Reading a nanobody interface with prophage Lp2 protein 24

The target is prophage Lp2 protein 24 from Peptoniphilus, or possibly one domain of it. The binder, a 124-residue nanobody, addresses a mostly helical site on it. Both the structures and the effect of each sequence change come from computer prediction rather than measurement.

Target sequence: MIHKIVIKNRLPGMNEVINKNRVNKFAGARLKKETTEMIAWNIKAQMNGKIKNQIDITFKWHCKDKRRDKDNIMSAQKFIFDGLQMAGIIKNDGWNEVRNISHEFLMSGTEMVEIYMQEV

Starting nanobody: QVQLQESGGGLVQAGGSLRLSCAASGRTSSIRIMGWFRQAPGKEREFVAAILLSYGVTYDADSVKGRFAISRDNAKNTVYLQMNSLKPEDTAVYYCAASRTTRPTERPEDFDYWGQGTQVTVSS

Here is the predicted structure of the unmutated complex.
Amino acid sequence: MIHKIVIKNRLPGMNEVINKNRVNKFAGARLKKETTEMIAWNIKAQMNGKIKNQIDITFKWHCKDKRRDKDNIMSAQKFIFDGLQMAGIIKNDGWNEVRNISHEFLMSGTEMVEIYMQEV
Amino acid sequence: QVQLQESGGGLVQAGGSLRLSCAASGRTSSIRIMGWFRQAPGKEREFVAAILLSYGVTYDADSVKGRFAISRDNAKNTVYLQMNSLKPEDTAVYYCAASRTTRPTERPEDFDYWGQGTQVTVSS
Repeated sequence: MIHKIVIKNRLPGMNEVINKNRVNKFAGARLKKETTEMIAWNIKAQMNGKIKNQIDITFKWHCKDKRRDKDNIMSAQKFIFDGLQMAGIIKNDGWNEVRNISHEFLMSGTEMVEIYMQEV
Repeated sequence: QVQLQESGGGLVQAGGSLRLSCAASGRTSSIRIMGWFRQAPGKEREFVAAILLSYGVTYDADSVKGRFAISRDNAKNTVYLQMNSLKPEDTAVYYCAASRTTRPTERPEDFDYWGQGTQVTVSS
């Protein structure tokens, strides 16, 4: 079974979290928390129930420009895994829950991410 | 220390529309989520829709999906419930609720503040 979630927001990467911490010591933690919460709400709006089987997950990142390196863009996967757990879709993001992780990048004129989860 | 005031209820014909409003006052900076519940006579209070105030992300109960839409105006500390294609089964007292929590929830016990309710009656 395959599940699809769309997050129609530009997600911060770890560089943005680090830069927020330079503003003050709590700003990065707040950015992480708020980002995770926003993602969990988007997941809850698009999915019901829990995935019990192991998944392969593909992140399809849509970008407006090339200003951020791909490793920074994809680092936002951490917030997505945390959001999946907060929304109750997956129990954990360990070896038993997640098999393969793939990232794709497109220049599509929007800032968004499509998340495909295939039950194995 | 947070007060919620609903308005916009009333009598409407089936197929019609209403827009409910809920204004929050008091110490509103602690509120993270606002939502709507409803209670028909003889039934338990039922989740309708909720919104995460910071990002404006919403979700709705399956029974109203596609017909109702929650929205916000953060400058006015107000949320709205646009109700379209109303059915007699939508007849209920509609309650505004607010929570200091940020996790998505449909449970009434997770909401800290409640309005007095506004009656919506849908005639056939």

Numbering is sequential along each chain, not by an antibody scheme. The site runs from target K33 to N48 and also includes M86. At the start, target W41 touches binder I33 in CDR1, A50, L52, V57 and Y59 in CDR2, and T102 and P104 in CDR3. Each variant is built on and compared with the incumbent, the best design so far.

What does I51L do in the binder's CDR2? It is predicted to be neutral, and the starting design stays. Isoleucine and leucine are equally sized hydrocarbons, and both only graze target W41. Binder L52 and T102 lose their packing against target E37 at no evident cost.

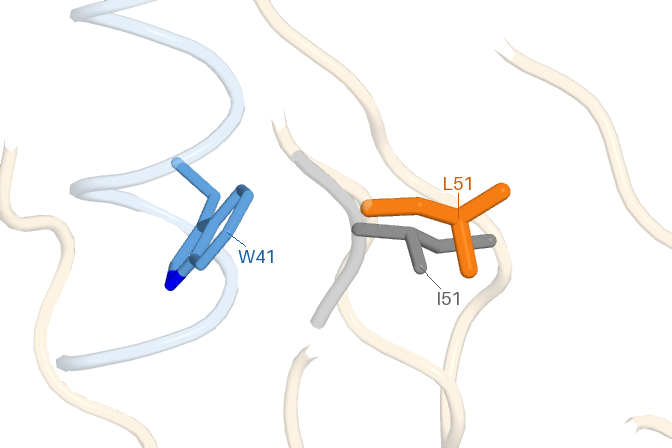
I51L beside target W41, with the old side chain gray, the new one orange and target residues blue. Dashes in these pictures mark polar contacts in a single prediction; the description keeps to bonds found in a majority of the models.

How does the CDR2 pair L52F + T58L fare? The result is a large predicted loss. In the incumbent, L52 rests against target E37 and W41, while T58 brushes W41 and A45. The variant cannot be placed reliably on the target. Both side chains grow, so crowding is plausible, but neither can be blamed alone.

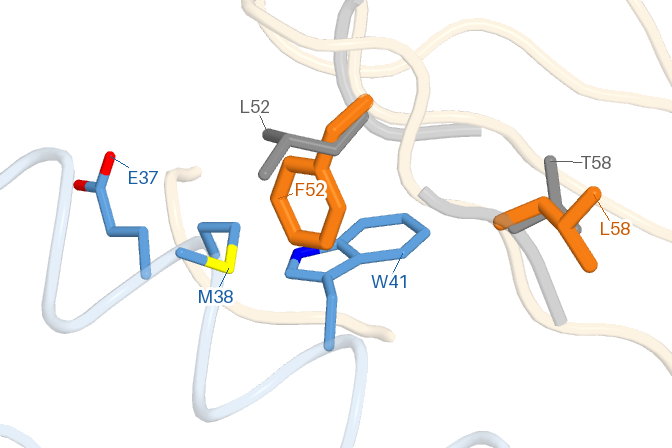
L52F + T58L, overlaid on the earlier design's pose, with target E37, M38 and W41.

What happens with Y59W in CDR2? This substitution is predicted to be strongly deleterious. The tyrosine lies against target W41, K44 and A45, whereas tryptophan leaves the binding arrangement uncertain. Its larger double ring may fit this surface poorly, and it also lacks the hydroxyl.

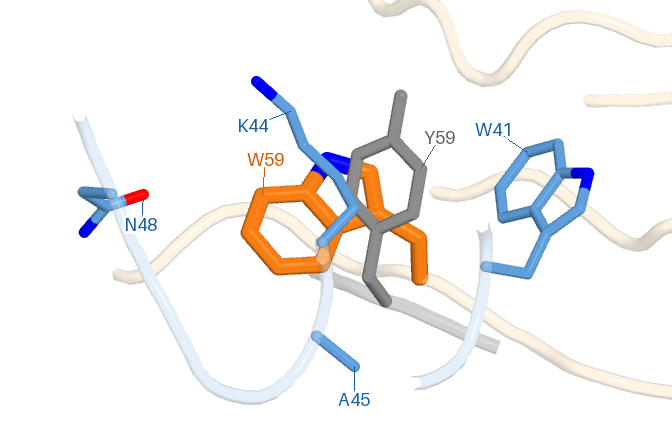
Y59W with target W41, K44, A45 and N48.

What follows from Y55K + R103L? A large loss is predicted. Binder Y55 in CDR2 normally covers target E34 and M38, and R103 in CDR3 leans on M86. Lysine near a glutamate and leucine near a methionine sound compatible, yet no dependable complex emerges. Losing the ring or the long arginine could be responsible.

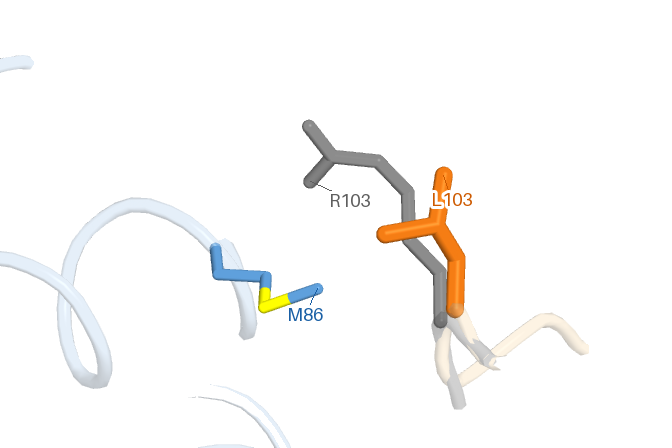
The R103L substitution beside target M86.

How does T102H affect CDR3? The predicted effect is neutral, so it is not kept. Threonine packs against target E37 and hydrogen-bonds to it. Histidine gives up that bond but touches both E37 and K33, and the backbone hydrogen bond to target W41 survives. The threonine hydroxyl therefore seems dispensable.

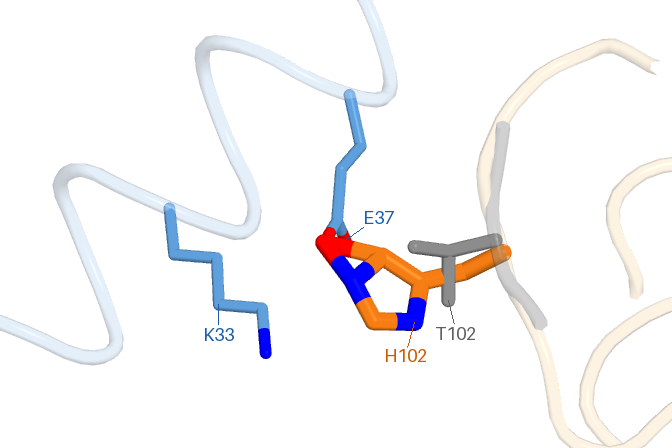
T102H with target K33 and E37.

What comes of Y55M + P104S? Together they are predicted to be highly deleterious, with no trustworthy placement on the target. Methionine removes the ring that meets target E34 and M38. Serine replaces a CDR3 proline nestled against target A40, W41 and K44, and may loosen the loop. Their separate effects are unknown.

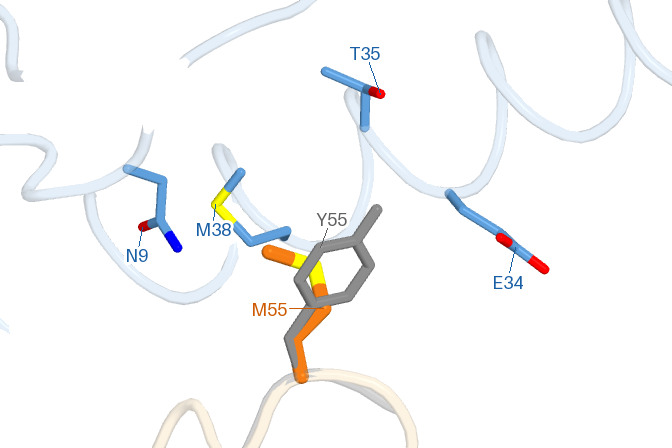
Y55M, overlaid on the earlier design's pose, with target E34, T35 and M38.

Where does A50I + P104Q leave the design? It brings a clear predicted loss. Binder A50 and P104 both touch target W41, and after the change the model cannot settle on a binding arrangement. Isoleucine may crowd the tryptophan, or flexible, polar glutamine may be a poor replacement for proline's compact ring.

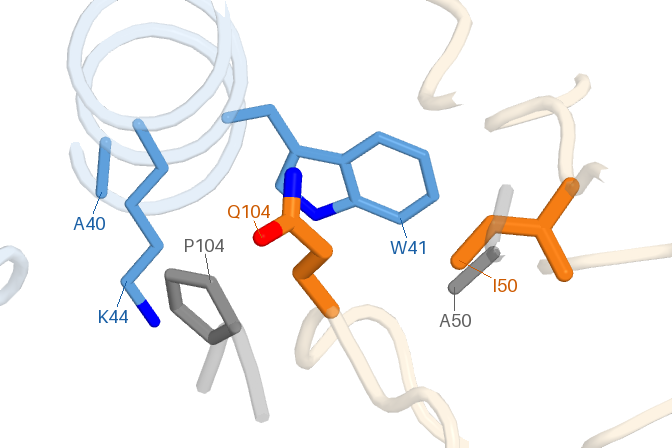
A50I + P104Q with target A40, W41 and K44.

What is the effect of I33V in CDR1? It is predicted to be neutral, and the starting design remains the incumbent. Valine is one carbon shorter but still reaches target W41, which suggests that either branched hydrocarbon serves here.

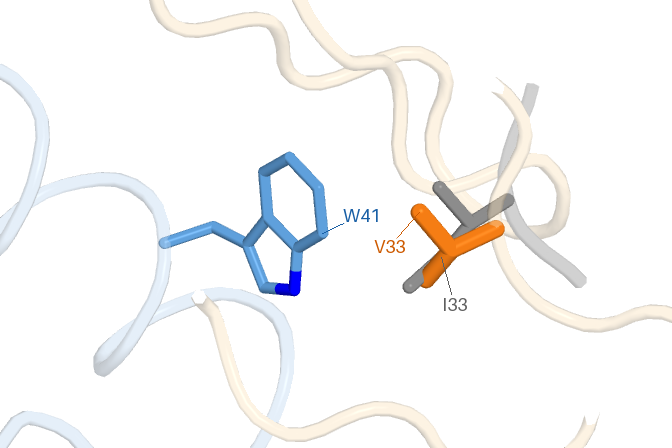
I33V beside target W41.

How does V57E + R103L compare? The pair is predicted to be deleterious, and its position on the target is uncertain. Binder V57 in CDR2 sits against target W41 and N42, where burying a glutamate's charge could be costly. However, R103L again alters the contact with target M86 and is never tested alone, so the cause remains open.

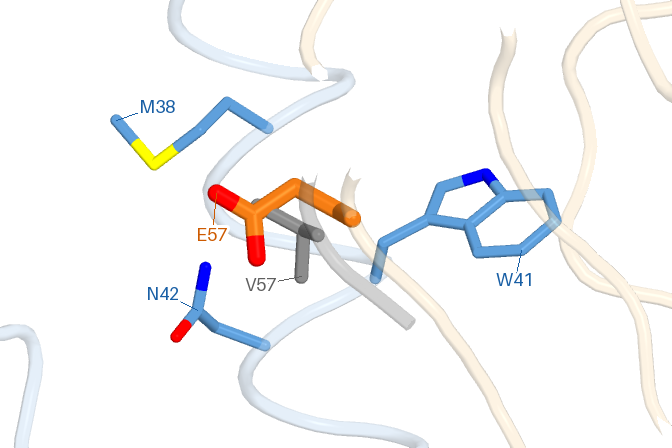
The V57E substitution with target M38, W41 and N42.

What does T58S do in CDR2? It is predicted to be beneficial and becomes the new incumbent. Serine keeps the hydroxyl and drops a methyl group. Both residues only skim target W41 and A45, so the contacts do not explain the gain.

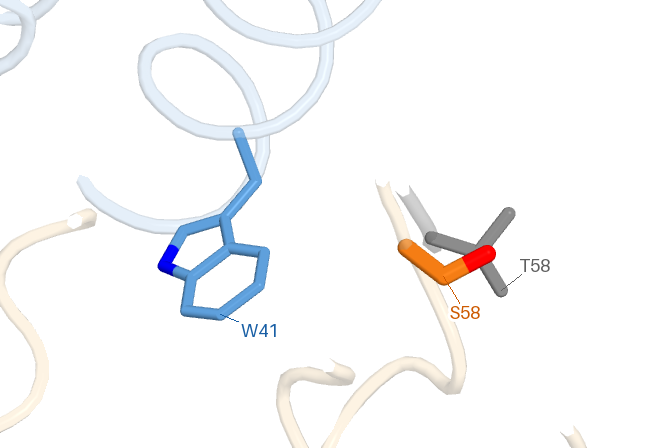
T58S near target W41.

With S58 in place, what does T102A do? It gives a predicted gain and is carried forward. Alanine loses the side-chain hydrogen bond to target E37 but keeps the packing there and the backbone bond to W41. Meanwhile, binder R32 in CDR1 forms a salt bridge with E37. The small side chain may give the arginine access to the glutamate, which would explain why histidine, also lacking the hydrogen bond, brings no gain.

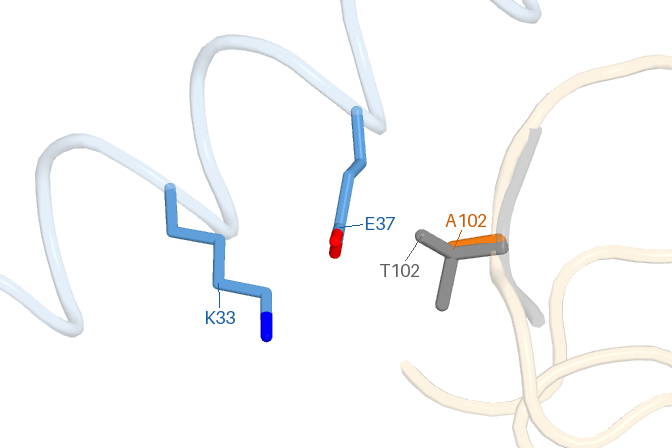
T102A with target K33 and E37.

What happens with R32W + I51P? The predicted loss is large, and no reliable complex is found. Tryptophan removes R32's unfavorable proximity to the like-charged target K33, but cannot form its salt bridge with E37. Binder I51 has little contact with target W41, though proline could distort the backbone at the base of CDR2. Either change might account for the result.

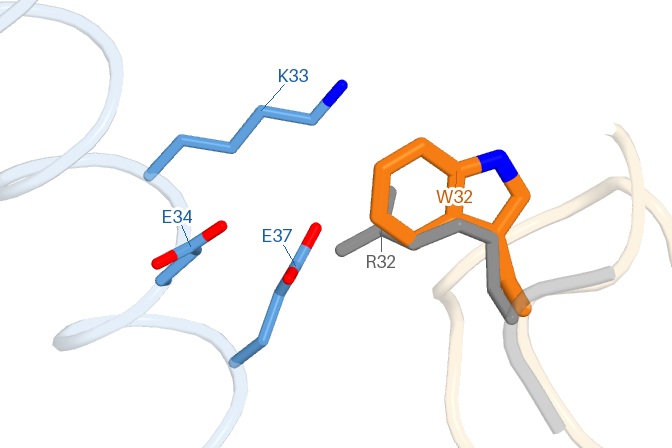
R32W, overlaid on the earlier design's pose, with target K33, E34 and E37.

How does L52Q + Y59F fare? It is predicted to be deleterious. Glutamine still touches target W41, as leucine does in the incumbent, and phenylalanine keeps tyrosine's contacts with W41, K44 and A45. With the partners unchanged, the cost may lie in placing a polar amide against the tryptophan or in losing the hydroxyl, but this variant cannot separate them.

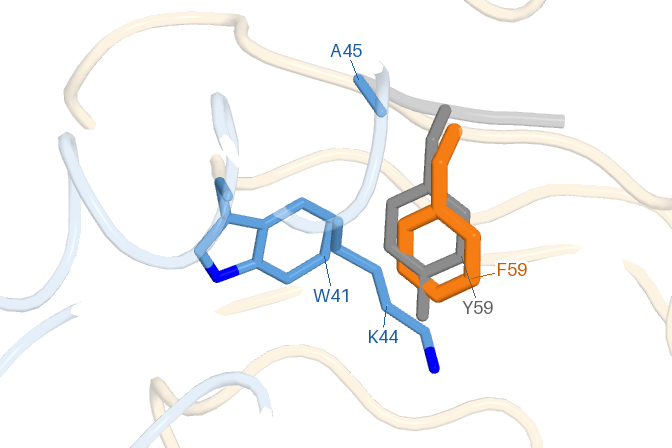
The Y59F substitution with target W41, K44 and A45.

What results from I33V + S99R? The combination is predicted to be beneficial, and both substitutions join the incumbent. Binder position 33 keeps its contact with target W41, while neither serine nor arginine at 99 in CDR3 touches the target consistently. The earlier neutral result for I33V points toward S99R, but comes from a different background, so the credit is uncertain. The contacts offer no explanation.

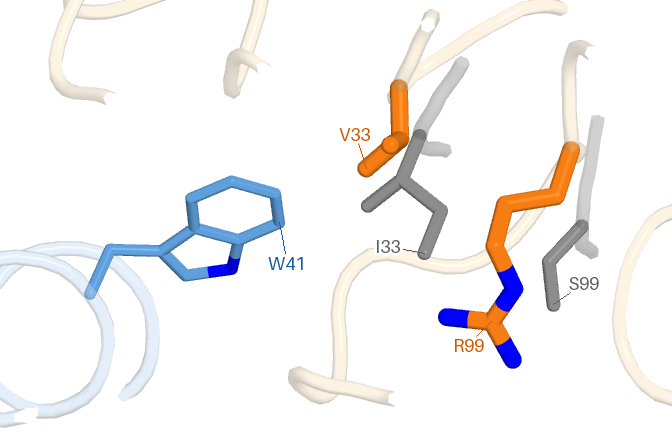
I33V + S99R with target W41.

What does Y55R do on its own? A loss is predicted, and tyrosine stays. In this incumbent, binder Y55 rests on target M38, and arginine does too. A flat aromatic ring probably suits methionine better than a flexible, charged chain. That reading also fits the losses with lysine and methionine at 55, although those come with other substitutions.

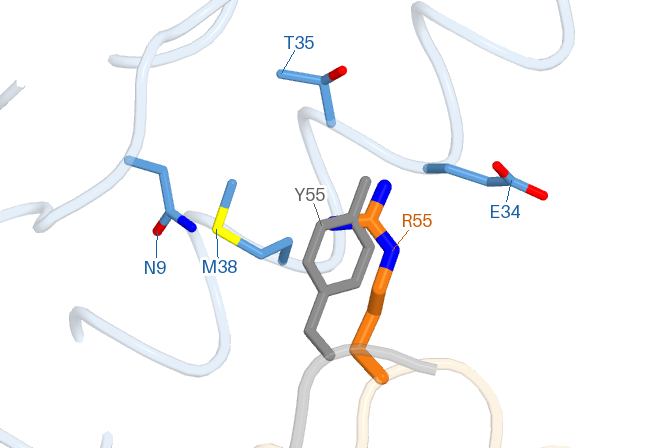
Y55R with target E34, T35 and M38.

What is the consequence of Y59N? It is predicted to be strongly deleterious. The short asparagine keeps contact with target W41 but no longer reaches K44 or A45, and the incumbent's salt bridge between binder E106 and target K44 disappears. Taken with the tryptophan result, this suggests that position 59 needs a ring of about tyrosine's size.

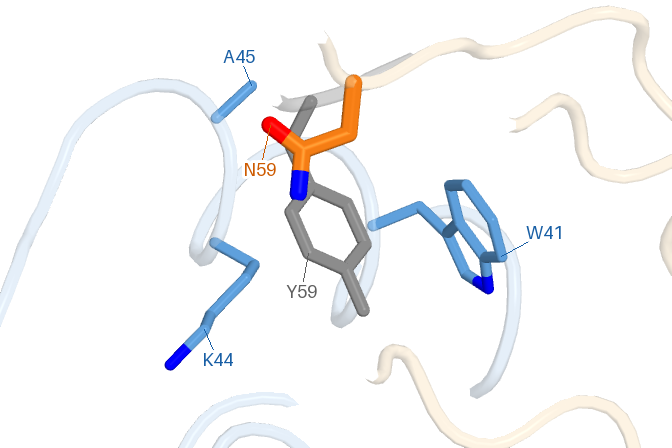
Y59N with target W41, K44 and A45.

The best design overall carries I33V + T58S + S99R + T102A. It shows a large predicted gain over the start, and its interface is modelled with confidence.

Final nanobody: QVQLQESGGGLVQAGGSLRLSCAASGRTSSIRVMGWFRQAPGKEREFVAAILLSYGVSYDADSVKGRFAISRDNAKNTVYLQMNSLKPEDTAVYYCAARRTARPTERPEDFDYWGQGTQVTVSS

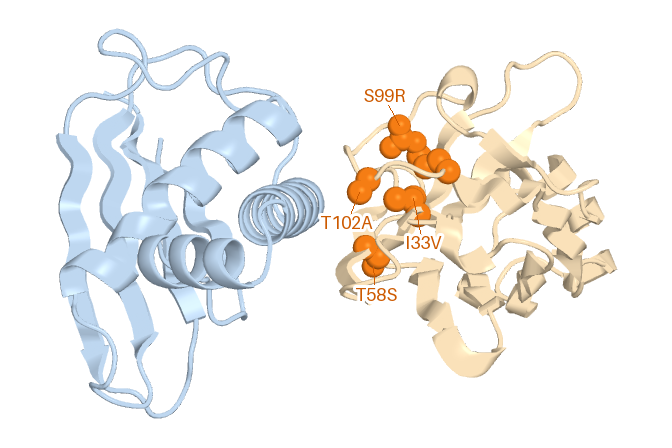
The final complex, with the target pale blue, the binder pale orange and side chains that differ from the start shown as orange spheres.

The predictions favor a close, largely nonpolar fit around target W41, supplied by binder V33, A50, L52, V57, Y59 and P104. Isoleucine also serves at 33. Tyrosine is preferred at 59, where it spans target W41, K44 and A45, and at 55, against M38. A small residue at 102 keeps the backbone bond to W41 and appears to let binder R32 pair with target E37, while serine is favored over threonine at 58 for reasons the contacts do not show. Around this core, binder E106 pairs with target K44, D62 hydrogen-bonds to N48, and R103 and P104 meet M86.

The clearest things to avoid, according to the predictions, are a much larger or smaller side chain at 59 and arginine at 55. Added bulk or polarity around target W41, and replacing binder R32, R103 or P104, also look unfavorable, though that evidence comes only from paired substitutions.